Mutational study of a minibinder against an IPExxxVDY family protein

The target was an IPExxxVDY family protein from Bacteroidota, possibly a single domain of it.

Target sequence: MAKLKLDSDPEPEVFLIAISSHVNDYRICWSLNNSLGLDLCRRDEDIEGQGPERMARFSAFDHREEESQATITLVSNHAPEGVLVADQRQADYFLLVDEACSLRPDEALERVKMAEFVLTAFTLDITNIKGAYKLLE

Starting binder sequence: GPSYAEILFNALFRGLPPSQREQAKKDLKKIKEGTMTIEQFLDKYDVPEEDRELIIEDIKKRVN

Modelled complex:
Amino acid sequence: MAKLKLDSDPEPEVFLIAISSHVNDYRICWSLNNSLGLDLCRRDEDIEGQGPERMARFSAFDHREEESQATITLVSNHAPEGVLVADQRQADYFLLVDEACSLRPDEALERVKMAEFVLTAFTLDITNIKGAYKLLE
Amino acid sequence: GPSYAEILFNALFRGLPPSQREQAKKDLKKIKEGTMTIEQFLDKYDVPEEDRELIIEDIKKRVN
């Protein structure tokens, strides 16, 4: 059953981690899978965003916990055509951890920081970032 | 354990949308049959230049 999400849902139940890295999306995906014990897999449809001159497409990867049905999602912030969350241009990737996941937020951040190819990582308050709602699509 | 080239190829493969993975499997068979070149494969799947040498090495092992 599809669930309709209202525009006015101001409290997403996710822990948001911004990641700085120089490597491409499938390399960082591999590193995060290894470090966090996940099975992040490429989503069939990219997230669409508005680039300066044309529509941009951003890769997304999902992991679903079988027991809780909660998801962890990796999203690219940069594409040749633009940046998905412009206020956070310095972030190359975002990891969204559903609060229902068994992986605790502080452990998730620690393991992301330890992952190969991660230069820096830090938590963000998704409710205070303009355009961050695009990460939830 | 698997070689670094094998690890990188598996990462590339998991980095393809699921709908493209079936075609990628078919395209590997085409390379083995001689109806597609490795270079055509790399171009089709937009493999970054930095990864091409290692991906070529792994594809050669798979099709031989």

All structures and binding outcomes described here were predicted by modelling, and none was measured.

1. The first candidate carried tryptophan in place of Tyr4, a residue in the binder's first helix that hydrogen-bonded to the target's Arg27. The mutation was expected to enhance affinity, and the candidate became the parent, the design on which later mutations were made. Trp4 gave up the hydrogen bond and lay against the target's Trp30 and Phe117, while the binder's Leu8 gained contact with the target's Tyr26. The aromatic contacts may have helped, although simply removing the tyrosine could also have been responsible.

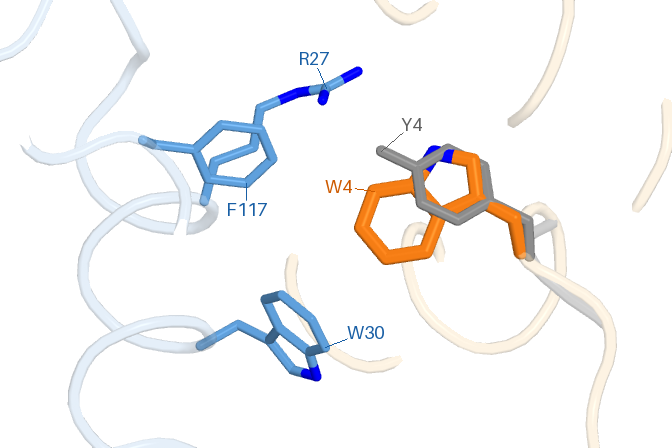
Tryptophan in place of Tyr4, with the old side chain in gray, the new one in orange and the target's Arg27, Trp30 and Phe117 in blue. Each close-up shows one of several predicted models, with close polar atoms joined by dashes; some don't hold up in repeat predictions, and the text doesn't count them.

2. Glutamate was introduced in place of Asp58, which sat in the binder's fourth helix without lasting contact with the target. Computed binding went up, and the mutation was carried forward. Glu58 also stayed clear of the target, so the contacts did not explain the gain. Glutamate generally suits a helix better than aspartate does, which may have steadied the binder's fold.

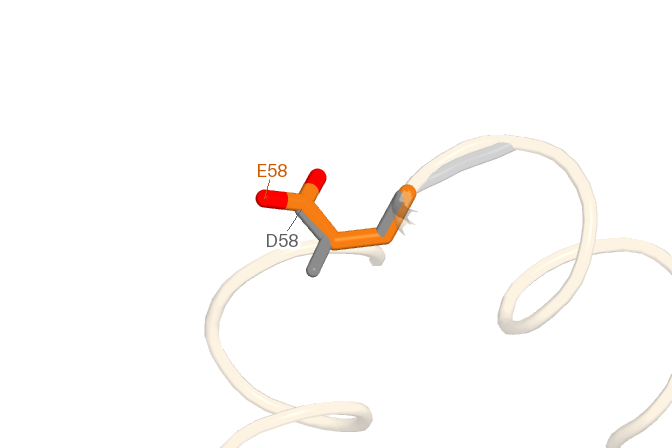
Glutamate in place of Asp58, with no target residue close enough to be drawn.

3. This candidate combined phenylalanine in place of Leu12, tyrosine in place of Arg21, lysine in place of Glu22 and valine in place of Lys61. Leu12, in the first helix, had rested on the target's Tyr26, and Arg21, in the second, had grazed the target's Arg42. The other two had no persistent target contact. The predicted effect was positive, and all four mutations passed into the new parent. Phe12 still lay on Tyr26, the other new residues made no regular contact, and the binder's Ala11 and Pro18 picked up contacts with the target's Trp30 and Arg42, respectively. Aromatic packing on Tyr26 was a plausible contributor, but no single mutation could be credited.

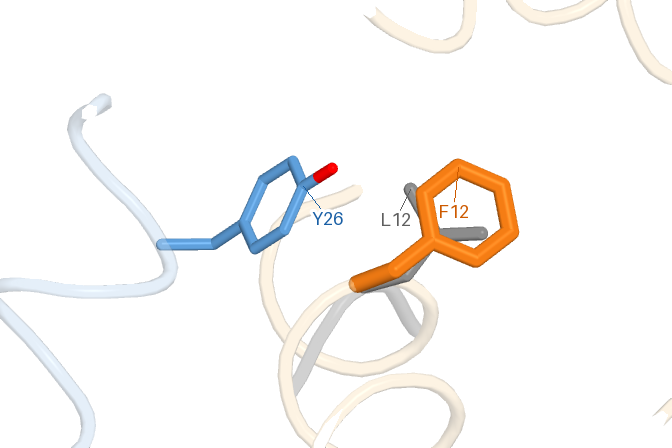
Phenylalanine in place of Leu12, beside the target's Tyr26.

4. Valine was tested in place of Trp4, whose ring lay against the target's Trp30 and Phe117. Computed binding was essentially unchanged, and the parent was retained. Val4 made no sustained contact with the target, which suggested that the tryptophan's packing was dispensable in this parent, despite the earlier gain over tyrosine.

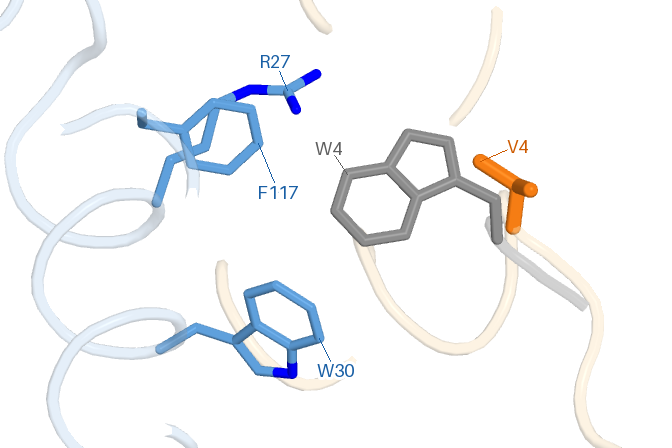
Valine in place of Trp4, with the target's Arg27, Trp30 and Phe117.

5. The next candidate had valine in place of Gly15, at the end of the first helix, where the binder's backbone hydrogen-bonded to the target's Arg42. The mutation was predicted to destabilize the complex severely and was dropped. No reliable binding arrangement emerged, so new contacts could not be assigned. Glycine permits close approach and backbone angles that a branched residue resists, and either property may have been needed here.

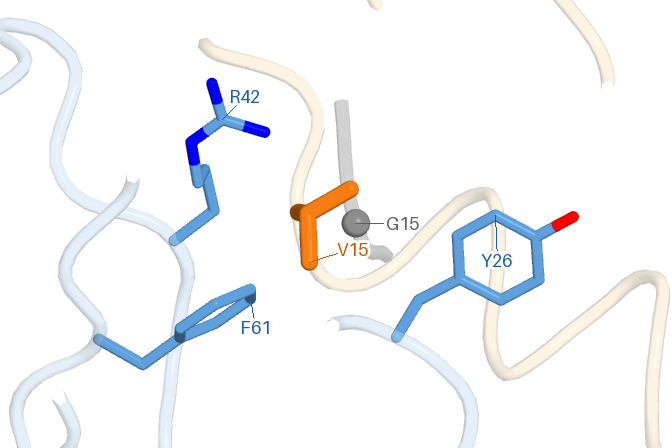
Valine in place of Gly15, overlaid on the parent's pose, with the target's Tyr26, Arg42 and Phe61.

6. Glutamate was put in place of Ile7, a first-helix residue that leaned on the target's Trp30. The predicted effect was neutral, so the parent kept its isoleucine. Glu7 formed a hydrogen bond to Trp30. Tryptophan offers both a nonpolar face and a ring NH, and the polar interaction apparently made up for the lost packing.

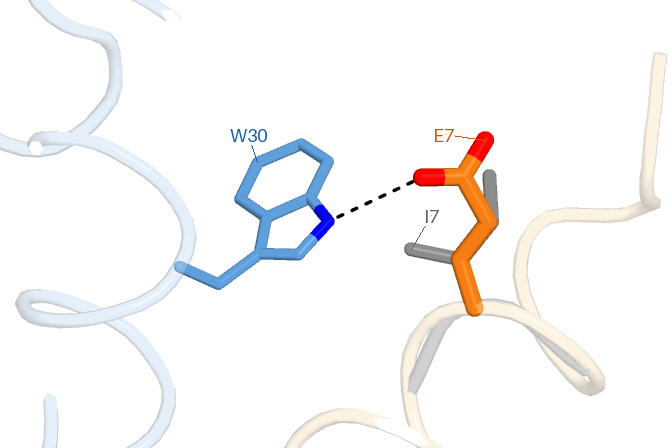
Glutamate in place of Ile7, next to the target's Trp30.

7. One candidate brought together lysine in place of Leu8, leucine in place of Ala11, histidine in place of Arg14 and arginine in place of Pro17. In the first helix, Leu8 had contacted the target's Arg27 and Ala11 its Trp30, while Arg14 had formed a salt bridge with its Asp39 and a hydrogen bond to its Leu40 backbone. Pro17, in the following loop, had rested on the target's Arg42 and Asp44. The candidate was far inferior by the score and was discarded. The model could not place it with confidence. Loss of the salt bridge, crowding at Trp30 and new positive charges near target arginines were all possible causes, and they could not be separated.

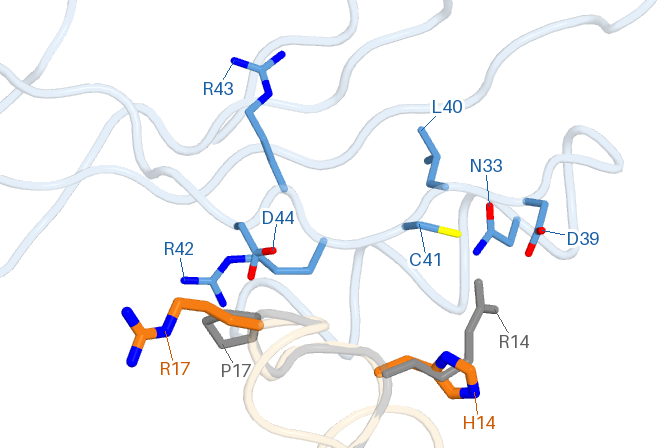
Histidine in place of Arg14 and arginine in place of Pro17, overlaid on the parent's pose, with the target's Asn33 and its loop from Asp39 to Asp44.

8. Another combination comprised serine in place of Ile7, leucine in place of Ala11, leucine in place of Phe12 and tyrosine in place of Asp51. Ile7 and Ala11 had touched the target's Trp30, and Phe12 its Tyr26. Asp51, in the fourth helix, had hydrogen-bonded to the target's Asn24 and Tyr26, lain against Tyr26 and formed a salt bridge with Arg27. The set was expected to reduce affinity greatly and was not kept. Its position on the target was uncertain. Leucine had already been accommodated at position 12, so losing the Asp51 network or enlarging Ala11 seemed likelier causes, though neither was isolated.

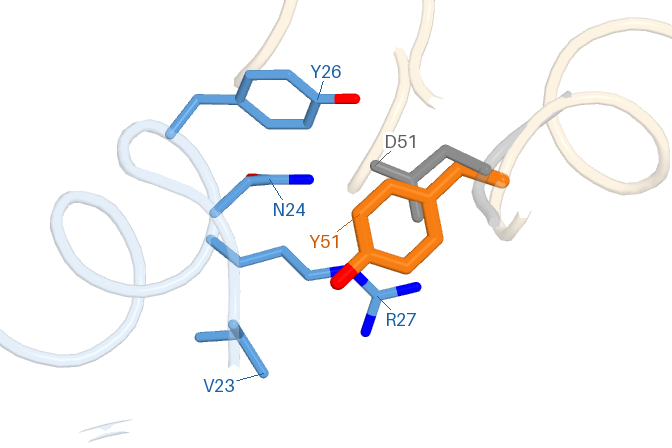
Tyrosine in place of Asp51, overlaid on the parent's pose, with the target's Val23, Asn24, Tyr26 and Arg27.

9. Arginine was examined in place of Glu50, a fourth-helix residue that hydrogen-bonded to the target's Asn24. Computed binding went down sharply, and the parent stood. Arg50 only brushed the target's His22 and Val23, and the binder's Trp4 lost contact with the target's Phe117. The missing hydrogen bond probably mattered, and a positive charge may have been unfavorable in the vicinity of the target's Arg27.

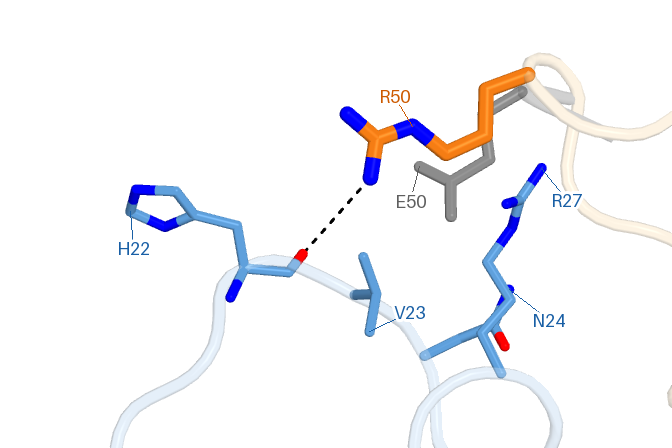
Arginine in place of Glu50, with the target's His22, Val23, Asn24 and Arg27.

10. This candidate had serine in place of Phe12, the binder's ring lying on the target's Tyr26. The predicted effect was strongly negative, and the mutation was rejected. Modelling gave no dependable complex. A small polar side chain presumably could not cover Tyr26 as leucine and phenylalanine had done.

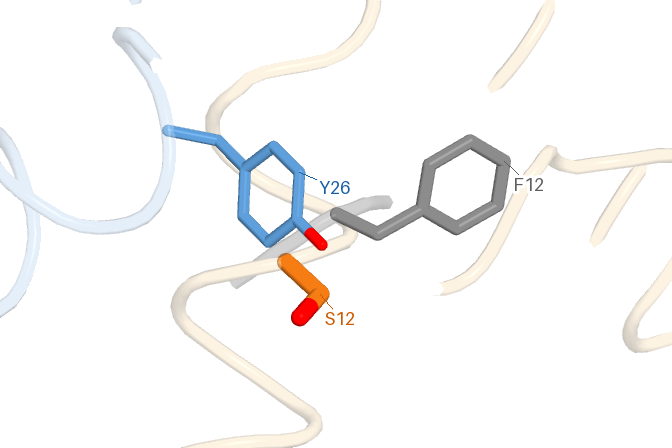
Serine in place of Phe12, near the target's Tyr26.

11. Leucine was tried in place of Ile55, which reached from the fourth helix to make marginal contact with the target's Tyr26. The candidate was comparable to the parent by the score and did not replace it. Leu55 touched Tyr26 just as lightly, consistent with a peripheral site indifferent to an exchange between similar nonpolar residues.

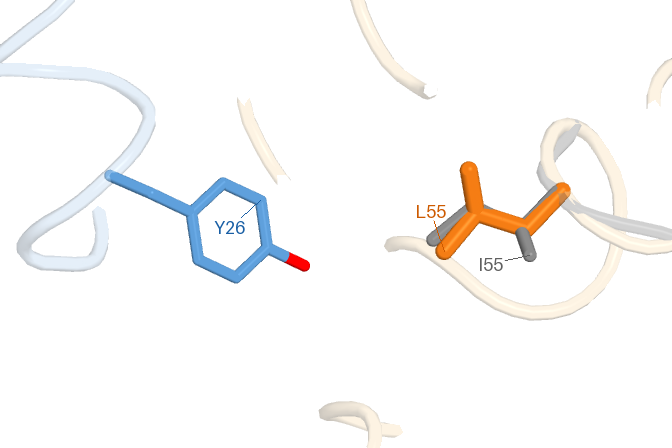
Leucine in place of Ile55, with the target's Tyr26.

12. Methionine was introduced in place of Ala11, whose methyl group sat against the target's Trp30. The mutation was expected to leave affinity about the same and was not adopted. Met11 reached the target's Tyr26 and Arg27 as well as Trp30, but the binder's Trp4 no longer met the target's Phe117. The flexible chain seemed able to adapt to the available space, although its wider contact brought no net predicted benefit.

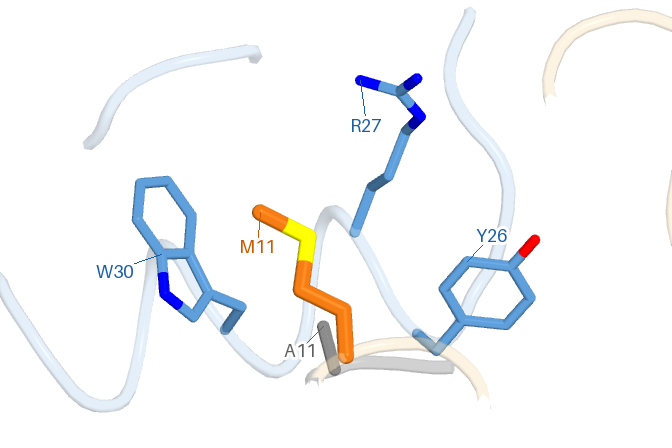
Methionine in place of Ala11, among the target's Tyr26, Arg27 and Trp30.

13. The next mutation was glutamine in place of Pro48, which lay in the loop before the fourth helix and rested on the target's Tyr26. It was predicted to destabilize the complex, and proline was retained. Gln48 contacted the target's Asn24 instead. Proline probably offered a better nonpolar surface to the tyrosine ring, and its rigidity may have helped to position the binder's Glu50 and Asp51.

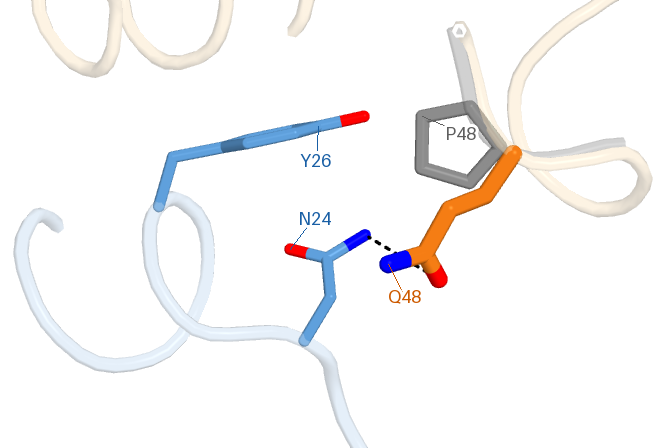
Glutamine in place of Pro48, with the target's Asn24 and Tyr26.

14. Methionine was tested in place of Trp4, the binder residue touching the target's Trp30 and Phe117. The predicted effect was negligible, leaving the parent as it was. Like valine, Met4 made no lasting target contact, reinforcing the inference that this position contributed little to the parent's modelled binding.

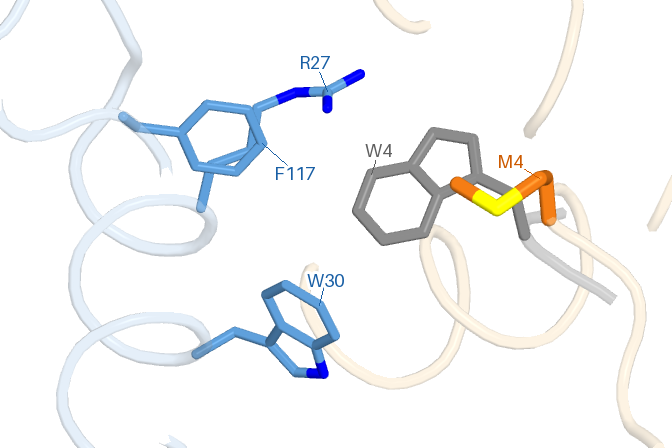
Methionine in place of Trp4, with the target's Arg27, Trp30 and Phe117.

15. This candidate carried arginine in place of Asp51, which hydrogen-bonded to the target's Asn24 and Tyr26, lay against that tyrosine and paired with Arg27. Computed binding went down steeply, and the mutation was abandoned. No trustworthy bound structure was obtained. Reversing the charge would be expected to break the polar network and turn attraction to Arg27 into repulsion. A need for aspartate here would also fit the result for the combination containing Tyr51.

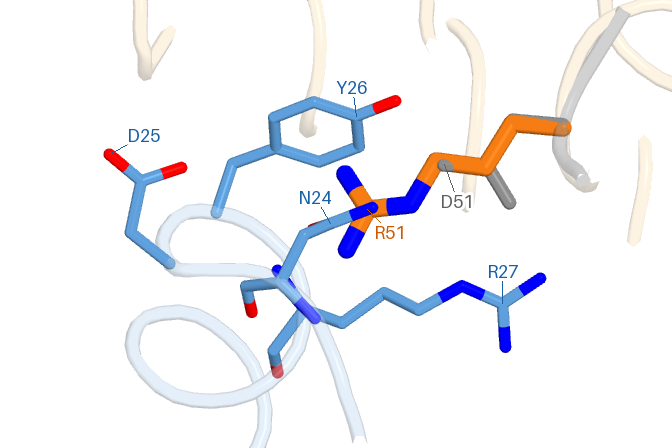
Arginine in place of Asp51, overlaid on the parent's pose, with the target's Asn24, Asp25, Tyr26 and Arg27.

16. Histidine was put in place of Phe12, which covered the target's Tyr26. The candidate was markedly inferior by the score and was set aside. It could not be positioned reliably on the target. Histidine is aromatic but polar, so the site appeared to need hydrophobicity more than a ring.

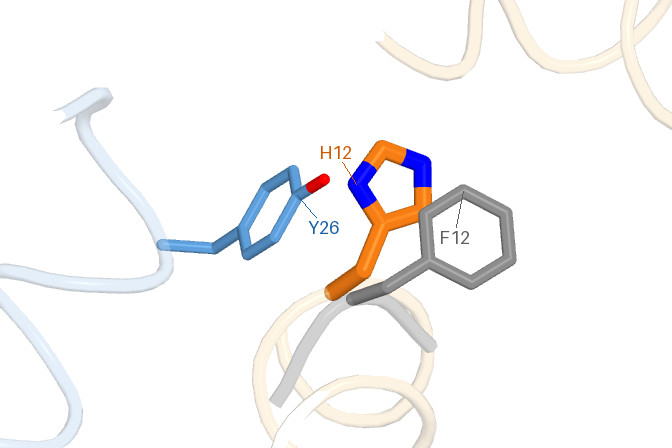
Histidine in place of Phe12, overlaid on the parent's pose, beside the target's Tyr26.

17. Tyrosine was examined in place of Phe12, adding a hydroxyl to the ring that met the target's Tyr26. The mutation was expected to reduce affinity substantially, and phenylalanine stayed. Tyr12 still lay on Tyr26, while the binder's Pro18 lost contact with the target's Arg42. These contacts hardly accounted for so large a change. The hydroxyl may have been buried without a partner, in keeping with the results for serine and histidine.

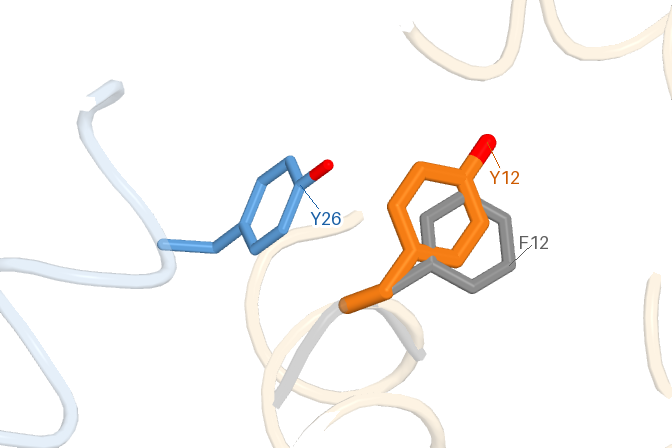
Tyrosine in place of Phe12, against the target's Tyr26.

18. Phenylalanine was introduced in place of Ala11, the small first-helix residue facing the target's Trp30. The predicted effect was strongly negative, and the parent was kept. Phe11 contacted Trp30, and the binder's Pro48 gained contact with the target's Asn24. However, the binder's Trp4 came away from Trp30 and Phe117, and its Ile7 from Trp30. The rigid ring probably pushed the helix off the target where flexible methionine had been accommodated.

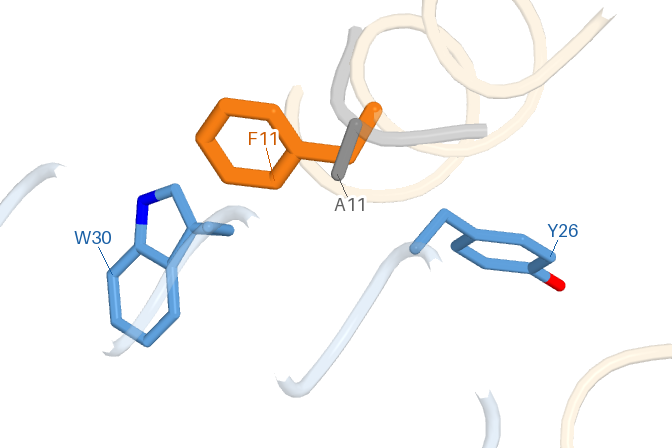
Phenylalanine in place of Ala11, with the target's Tyr26 and Trp30.

The best design overall was the third candidate, which differed from the start in having Trp4, Phe12, Tyr21, Lys22, Glu58 and Val61. It was far superior to the starting binder by the score, and its interface was predicted with confidence.

Final binder sequence: GPSWAEILFNAFFRGLPPSQYKQAKKDLKKIKEGTMTIEQFLDKYDVPEEDRELIIEEIKVRVN

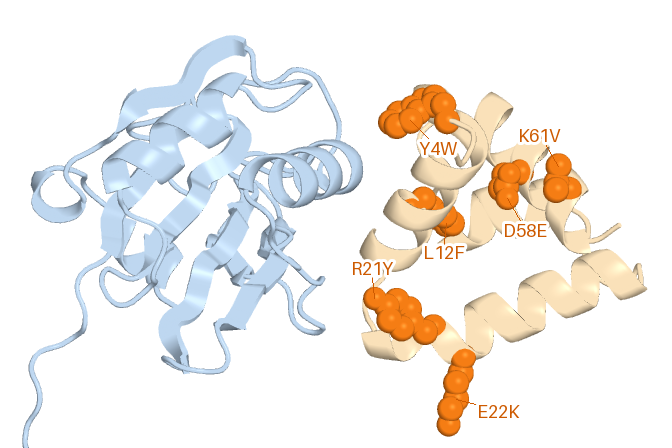
The whole final complex, with the target in pale blue, the binder in pale orange and the side chains that differ from the start as orange spheres.

At the target helix bearing Tyr26, Arg27 and Trp30, the predictions favored a binder that combined nonpolar packing with acidic side chains. Tyr26 was best served by a hydrophobic residue at binder position 12, phenylalanine in the best design, and by proline at 48. Aspartate at 51 engaged Asn24, Tyr26 and Arg27, with glutamate at 50 also bonding to Asn24. Facing Trp30, position 11 suited a small or flexible residue, whereas positions 4 and 7, like the peripheral 55, tolerated change.

At the target loop from Asp39 to Asp44, the predictions favored glycine at binder position 15. The binder's Arg14, Pro17, Pro18 and Ser19 also held this loop in the model, but their individual importance was not established. The changes to avoid, according to the predictions, were polar side chains at 12, a bulky ring at 11, valine at 15, glutamine at 48 and arginine at 50 or 51.